Student: The target is a UPF0033 domain-containing protein: MVKINALKGQKIIFDEFKTNCGDLMAEQKIDVKGETCPVPLVEARKALRKAAPGDIVEIEGTHPASKKEIPMAVEALGLELVDIQEKNGIWTIKIRK

The starting minibinder is: SNFFLNEENREEYQEMIIESLKDIIKFLERLLKIANKPEYQKLLNYAKKLLEKYKSRKLTLKQIKRAMSYIIKIMDGIIDLAEADDFSYFNN

The predicted pose of the binder on its target:
């Protein structure tokens, strides 16, 4: 099992590590709090396009419609929805590329 | 909450697809005002065509999932064009 290093802040910062198969895995955090449709979904897709297979993309936002749109896009892409949480109007979605 | 498409939430998800297309259309209209490129107009025309199609009929679960795939393709087009134009709309 590969260890995933957390990303900090709004920018994509690569934390890379290799699995026993030579795969690279990283975790990216995208902050779209305060953004409305279609920006959170577009930013999620942009991050997923840049991510390598097995990477974690974590997205934090506040727009209720995007909280539904992003998981549906994950399903349409055939990707894994790892986790979805909400506290105090701030939702967080974790996706595995 | 159940965030995956099923028969119980089918109508809600079709409404979400329609609203997403409306928002994408508004977004593309703004991009056209800034960077008046034929490629943005093509994406806008396609999004409008999808919106009219999806407003006019009840979609099956498979059709709703396919609609999201088309929305993703439109977003990919926007991302590609914005990167070529050196726009920072998506980088905050």

Tutor: Every structure and binding effect here is computed rather than measured.

Student: What happens with I24T and F90R? Binder Ile24, in helix 1, rests on target Pro38, and Phe90, in the tail loop, on target Val42.

Tutor: This variant outperforms the start in silico and becomes the working design. Thr24 only grazes Pro38, while Arg90 forms a salt bridge with target Glu35, hydrogen-bonds to the Asp31 backbone and lies against Val39 and Glu43. A positive charge may suit this acidic patch, though neither edit is tested alone.

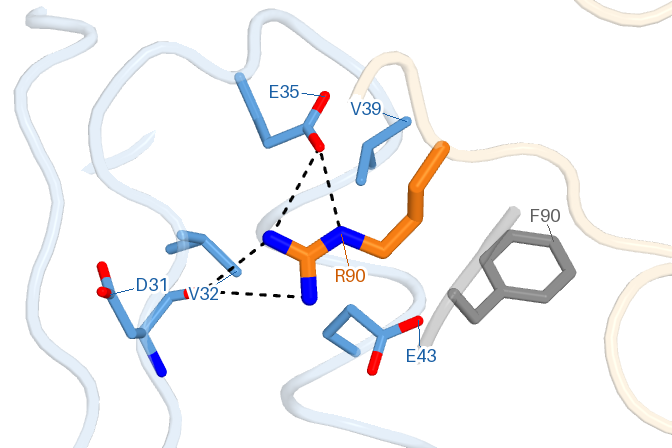
F90R near target Asp31, Glu35, Val39 and Glu43, with the old side chain gray, the new one orange and target residues blue. In every panel, a dashed line is a polar contact in that particular model; some don't hold up in repeat predictions, and the text doesn't count them.

Student: How about K65R, A84E and N92Q? Lys65, in helix 3, lies against target Glu75 and Ala76, Ala84 has no stable contact, and Asn92 brushes target Glu35.

Tutor: The set is predicted to be neutral, so it is not kept. Arg65 pairs with Glu75, and the other two have no lasting partner. Exposed salt bridges often add little, since water already satisfies both charges.

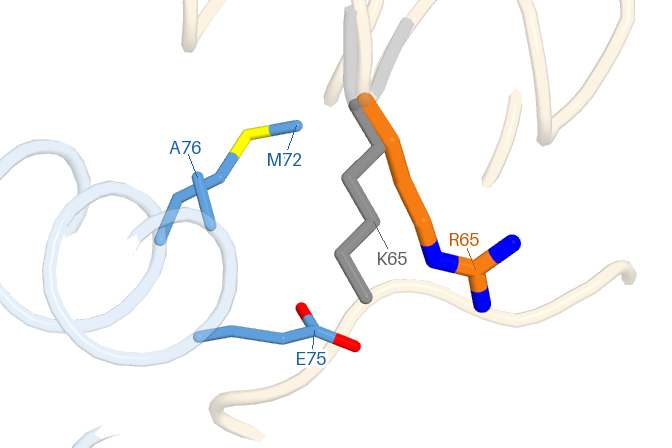
K65R beside target Met72, Glu75 and Ala76.

Student: And E12L, D23E and I78F? Glu12 pairs with target Lys68, Asp23 touches target Cys37, and Ile78 meets target Val42.

Tutor: Predicted binding is about the same. Glu23 and Phe78 keep the old partners, while Leu12 gives up the salt bridge, which therefore looks dispensable.

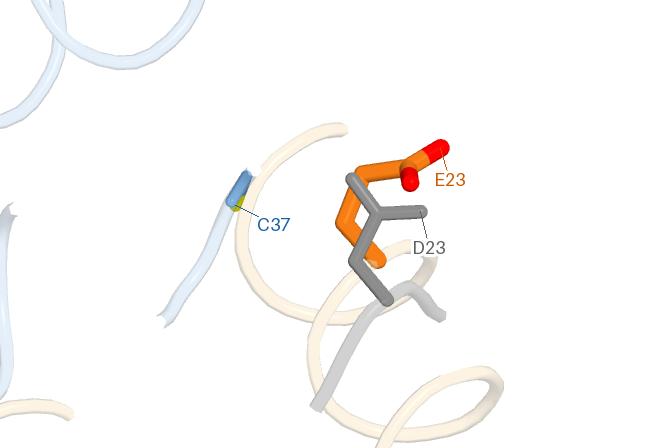
D23E beside target Cys37.

Student: What of Y13E and Y89V? Tyr13 rests on target Met72, and Tyr89 covers target Val39, Val42 and Glu43, hydrogen-bonding to the last.

Tutor: They are predicted to be harmless, without being helpful. Glu13 still reaches Met72, but Val89 lets go, and binder Arg90 loses its Asp31 bond and some packing. Those tail contacts may matter less than they appeared to.

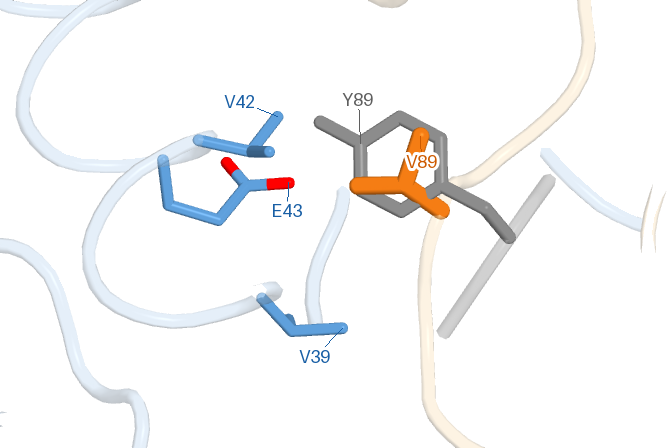
Y89V with target Val39, Val42 and Glu43.

Student: What about M75F and D76W in helix 3? Met75 nestles against target Pro38, Leu41 and Val42, and Asp76 forms salt bridges with target Arg45 and Arg49.

Tutor: Predicted binding is far weaker. Phe75 meets Pro38, Leu41 and Glu69, Trp76 lies on Leu41 and Arg45, and the binder shifts. The salt bridges vanish, and binder Met68 leaves target Ala73 and Ala76. Crowding and lost charge pairing could both contribute.

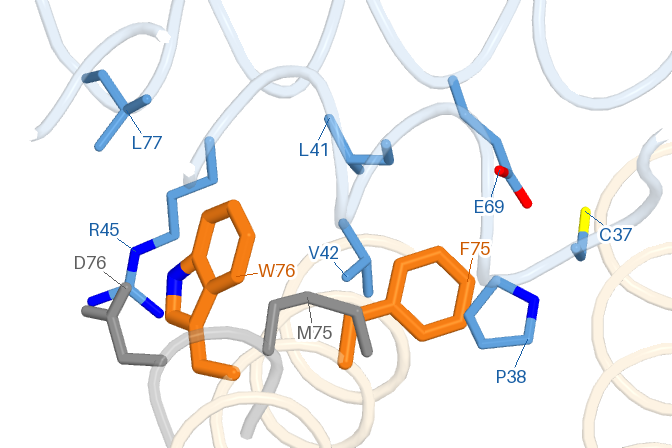
M75F and D76W among target Pro38, Leu41, Val42, Arg45 and Glu69.

Student: Suppose we take I72M and D76N. Ile72 sits against target Arg45, Ala73 and Leu77, and Asp76 pairs with the two arginines.

Tutor: That underperforms the working design in silico. The binder moves, and its Met72 trades Arg45 for Leu41. Asn76 hydrogen-bonds to both arginines but cannot offset their charge, a plausible cost, although the methionine may share responsibility.

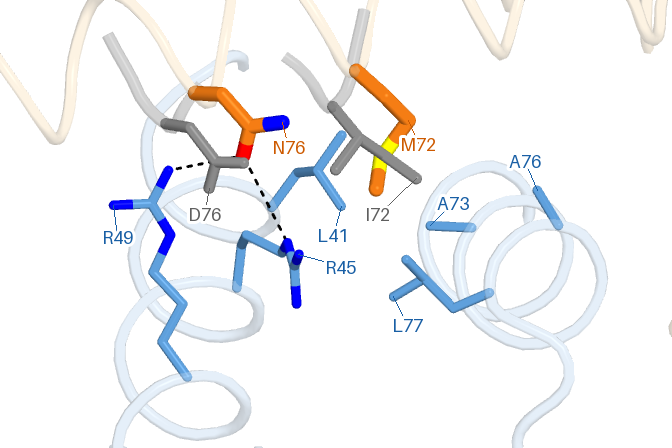
I72M and D76N near target Leu41, Arg45, Arg49, Ala73 and Leu77.

Student: How do D23G, M68I and M75V fare? Asp23 touches target Cys37, Met68 covers target Met72, Ala73 and Ala76, and Met75 meets target Pro38, Leu41 and Val42.

Tutor: Together they are predicted to be beneficial, and this becomes the working design. Gly23 skims Cys37 and Pro38, Ile68 fits against Glu69, Met72 and Ala73, and Val75 against Leu41, Val42 and Arg45. The binder resettles, its Glu19 hydrogen-bonding to target His63 as its Glu12 loses the salt bridge to target Lys68. Shorter side chains may let the helices seat more snugly, but no single edit can be credited.

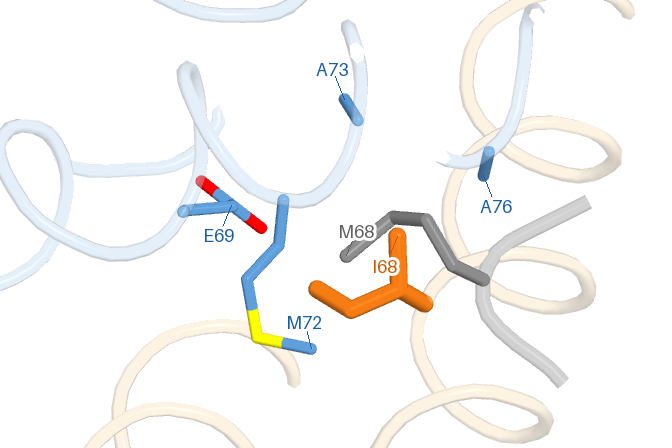
M68I with target Glu69, Met72, Ala73 and Ala76.

Student: What do I64L, D86N and N92Q do? Ile64, in helix 3, leans on target Met72, and the two tail residues have no regular partner.

Tutor: The predicted effect is neutral. Leu64 makes only faint contact with Met72 and the tail positions stay free, so close packing at 64 seems optional.

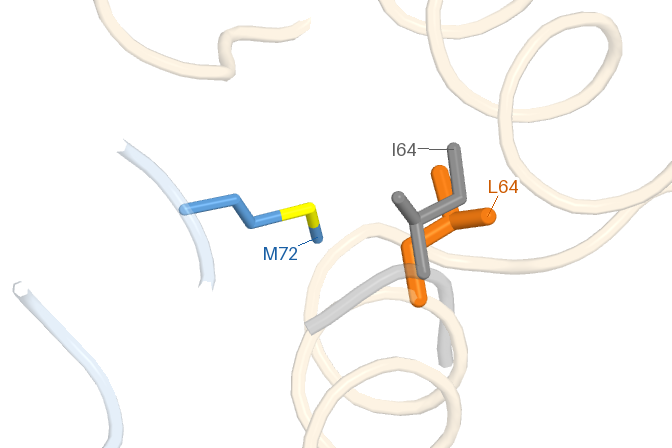
I64L beside target Met72.

Student: And S20A, T24K and D76N? Ser20 hydrogen-bonds to target Glu69, Thr24 rests on target Pro38, and Asp76 still pairs with target Arg45 and Arg49.

Tutor: This combination is predicted to be harmful. Ala20 cannot make the hydrogen bond, and Asn76 again replaces salt bridges with hydrogen bonds. Lys24 lies along target Cys37 and Pro38 and pairs with Glu69, while binder Glu19 loses target His63. The charge at 76 is again a suspect, though not the only one.

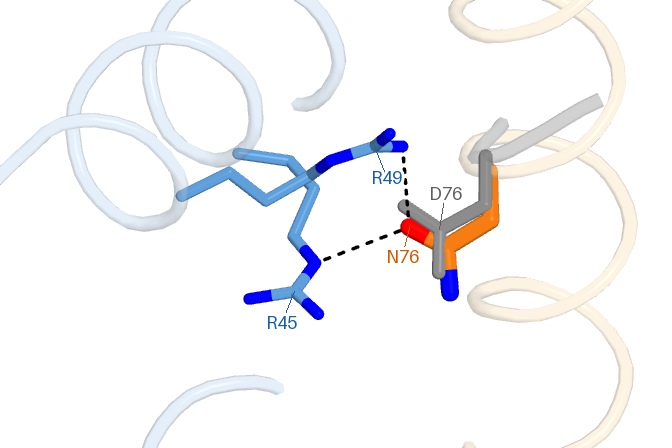
D76N with target Arg45 and Arg49.

Student: What if T24K comes with E19D? Thr24 touches target Pro38, and Glu19 bonds to target His63 and lies on Ala65.

Tutor: Predicted binding is weaker. Asp19, probably too short, loses both partners. Lys24 again pairs with target Glu69, but binder Ile68 leaves that residue and binder Phe27 leaves target Val39. The long lysine may disturb packing more than its salt bridge repays.

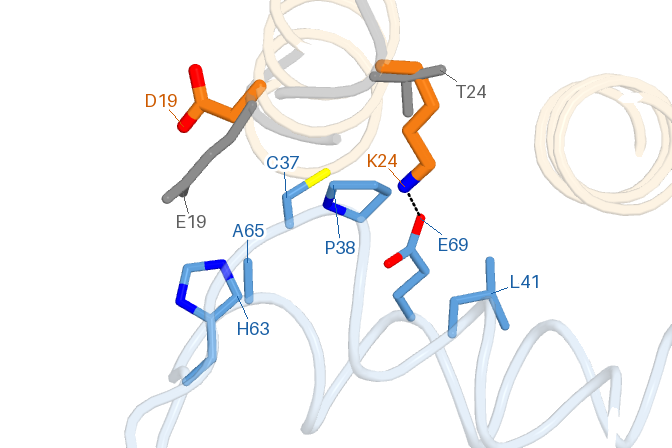
T24K and E19D near target Cys37, Pro38, His63, Ala65 and Glu69.

Student: How about I68V, S69N and D80S, all in helix 3? Ile68 contacts target Glu69, Met72 and Ala73, Ser69 brushes target Ala76, and Asp80 pairs with target Arg49.

Tutor: In silico, nothing much changes. Val68 holds Met72 and Ala73, Asn69 remains marginal, and Ser80 gives up the salt bridge. A smaller hydrophobic residue apparently serves at 68, and the acid at 80 seems expendable.

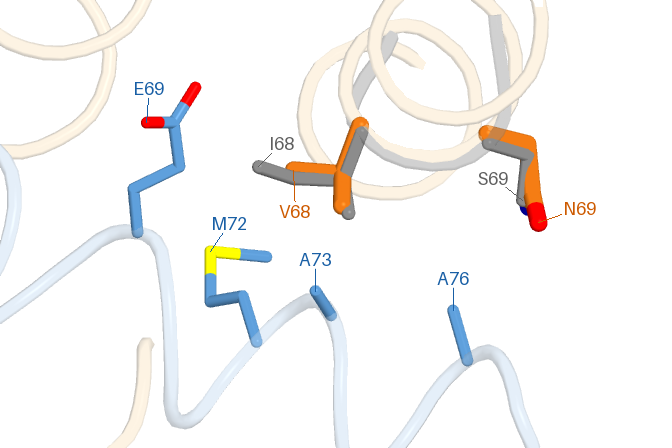
I68V and S69N facing target Glu69, Met72, Ala73 and Ala76.

Student: What about N2L and K65I? Asn2, in the opening loop, has no stable contact, and Lys65 now leans on target Met72.

Tutor: These are predicted to be neutral. Leu2 reaches target Met72 and Glu75, while Ile65 nearly loses touch. Packing gained in one place may simply offset packing lost in another.

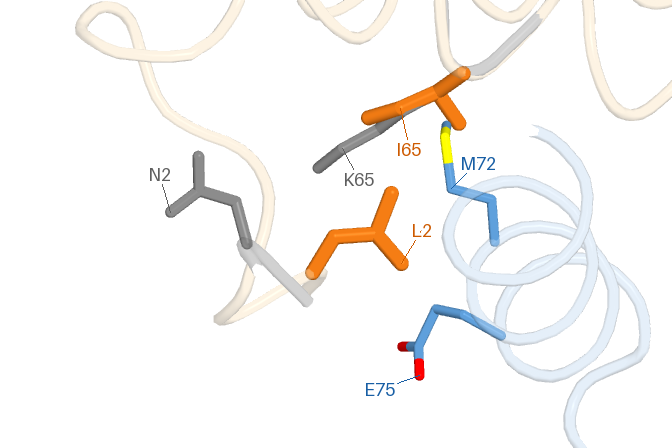
N2L and K65I near target Met72 and Glu75.

Student: And F3Q, I64W and I68K? Phe3 lies on target Lys67 and Ile84, Ile64 on target Met72, and Ile68 on target Glu69, Met72 and Ala73.

Tutor: The variant is predicted to be strongly deleterious. Gln3 detaches, Trp64 stays on Met72, and binder Lys68 leaves Ala73, lying on target Met72 and Ala76 and pairing with Glu75. Putting a charge at a nonpolar site is probably costly, though losing the phenylalanine or adding tryptophan's bulk could matter too.

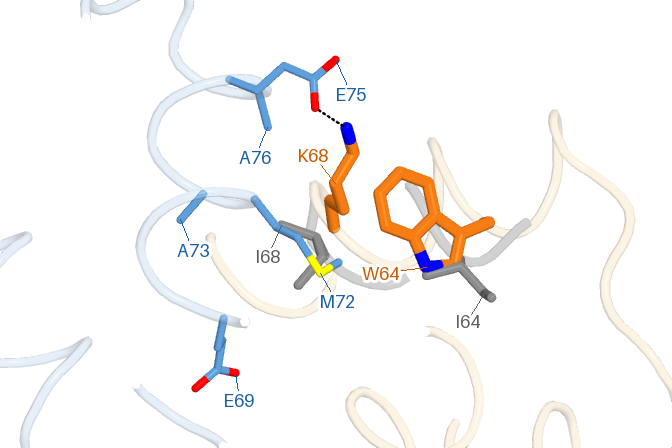
I68K and I64W with target Glu69, Met72, Ala73, Glu75 and Ala76.

Student: What comes of D80E, F87L and N92T? Asp80 pairs with target Arg49, and the other two sit free in the tail.

Tutor: They are predicted to be harmless but bring no gain. Glu80 preserves the charge and the salt bridge, and neither tail residue finds a partner.

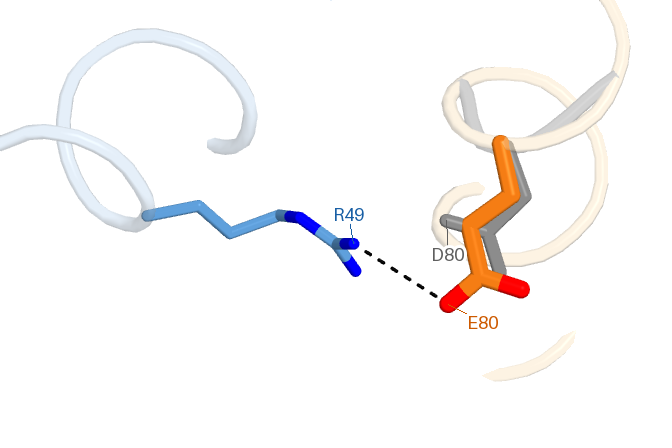
D80E beside target Arg49.

Student: How about A82R, F87L and Y89V? None of these positions now has a lasting target contact.

Tutor: Predicted binding holds level. The replacements also stay clear of the target, which probably explains it.

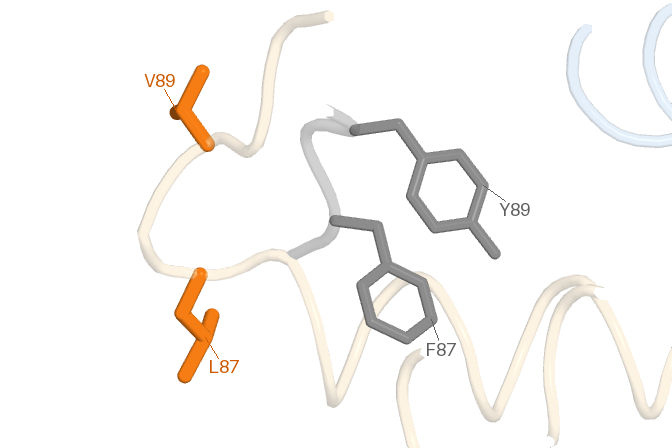
Y89V and F87L, with no target residue close enough to draw.

Student: And E29R, S88D and N92Q? Only Ser88 reaches the target, grazing Lys8.

Tutor: This variant matches the working design in silico. Asp88 merely brushes Lys8, with no salt bridge despite the opposite charges, and the others remain unengaged.

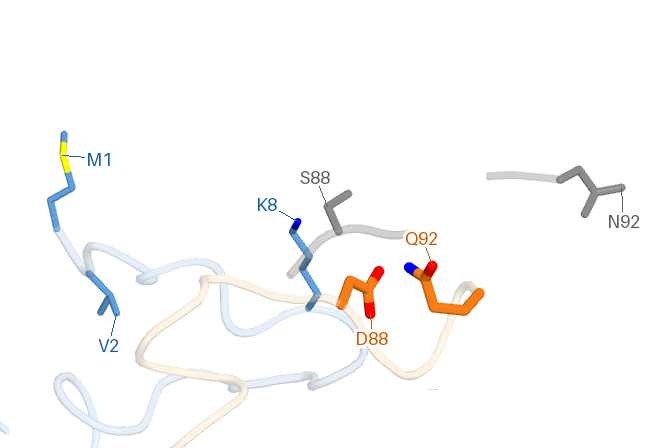
S88D and N92Q near target Met1, Val2 and Lys8.

Student: What of L44I in helix 2, with D86G and N92Q? None of the old residues reliably touches the target.

Tutor: The prediction is neutral. The new ones make no firm contact either, so the interface is presumably little disturbed.

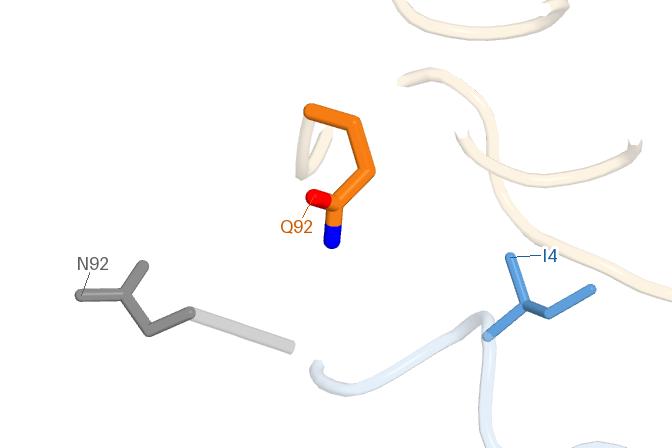
N92Q near target Ile4.

Student: How do E12D, Y89R and N91Q fare? Glu12 now just skims target Lys68, and the other two are free.

Tutor: Predicted binding is essentially unchanged. Asp12 also skims Lys68, Arg89 grazes target Met1 and Val2, and Gln91 stays free. Such glancing contacts likely contribute little.

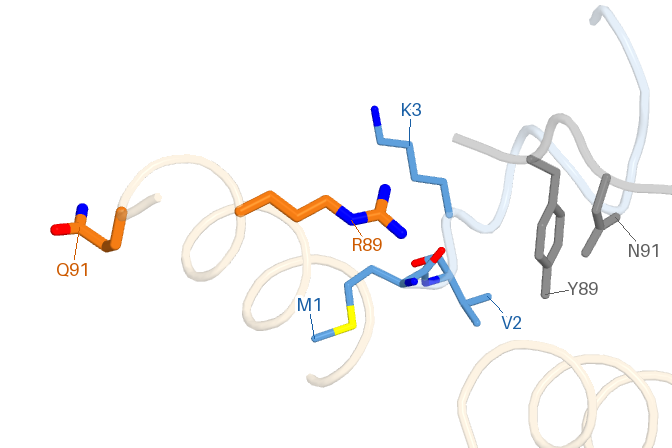
Y89R and N91Q near target Met1, Val2 and Lys3.

Student: And E19S, L31K and I79R? Glu19 meets target His63 and Ala65, Leu31 has no partner, and Ile79 lies across target Arg45, Lys46 and Arg49.

Tutor: The set is predicted to be neutral. Ser19 loses the His63 bond, which points toward lysine at 24 as the liability in the E19D, T24K variant. Lys31 stays free. Arg79 keeps its packing and bonds to the Arg45 backbone, while binder Glu83 pairs with Arg49, perhaps offsetting repulsion among the arginines.

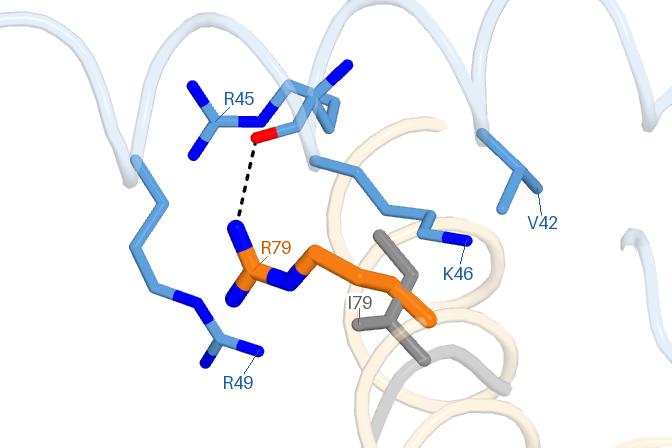
I79R among target Val42, Arg45, Lys46 and Arg49.

Student: Which design comes out best overall?

Tutor: The working design carrying D23G, I24T, M68I, M75V and F90R, which far outperforms the start in silico and has a confidently predicted interface: SNFFLNEENREEYQEMIIESLKGTIKFLERLLKIANKPEYQKLLNYAKKLLEKYKSRKLTLKQIKRAISYIIKIVDGIIDLAEADDFSYRNN

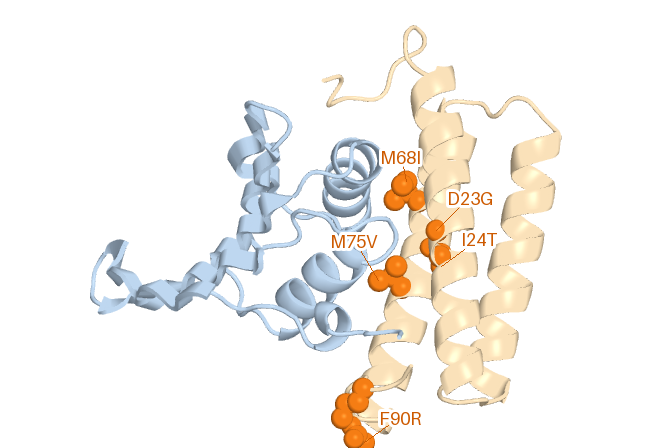
The final complex, with the target pale blue, the binder pale orange and side chains that differ from the start as orange spheres.

Student: So what does this target want from a binder?

Tutor: The predictions favor compact hydrophobic side chains along helix 3: isoleucine or valine at 68 against target Met72 and Ala73, isoleucine at 72 against target Ala73 and Leu77, and valine at 75 against target Leu41 and Val42. They also favor aspartate at 76, facing target Arg45 and Arg49, since every variant replacing it underperforms.

In helix 1, they favor small residues at 23 and 24 beside target Pro38. Ser20 bonding to target Glu69 and, in the opening loop, Phe3 on target Ile84 look worth keeping. The tail and positions 12, 65 and 80 appear tolerant.

They disfavor large aromatics at 75 and 76, an uncharged 76, and lysine at 24 or 68, even when it gains a salt bridge. Because the edits come in groups, each of these preferences remains an inference.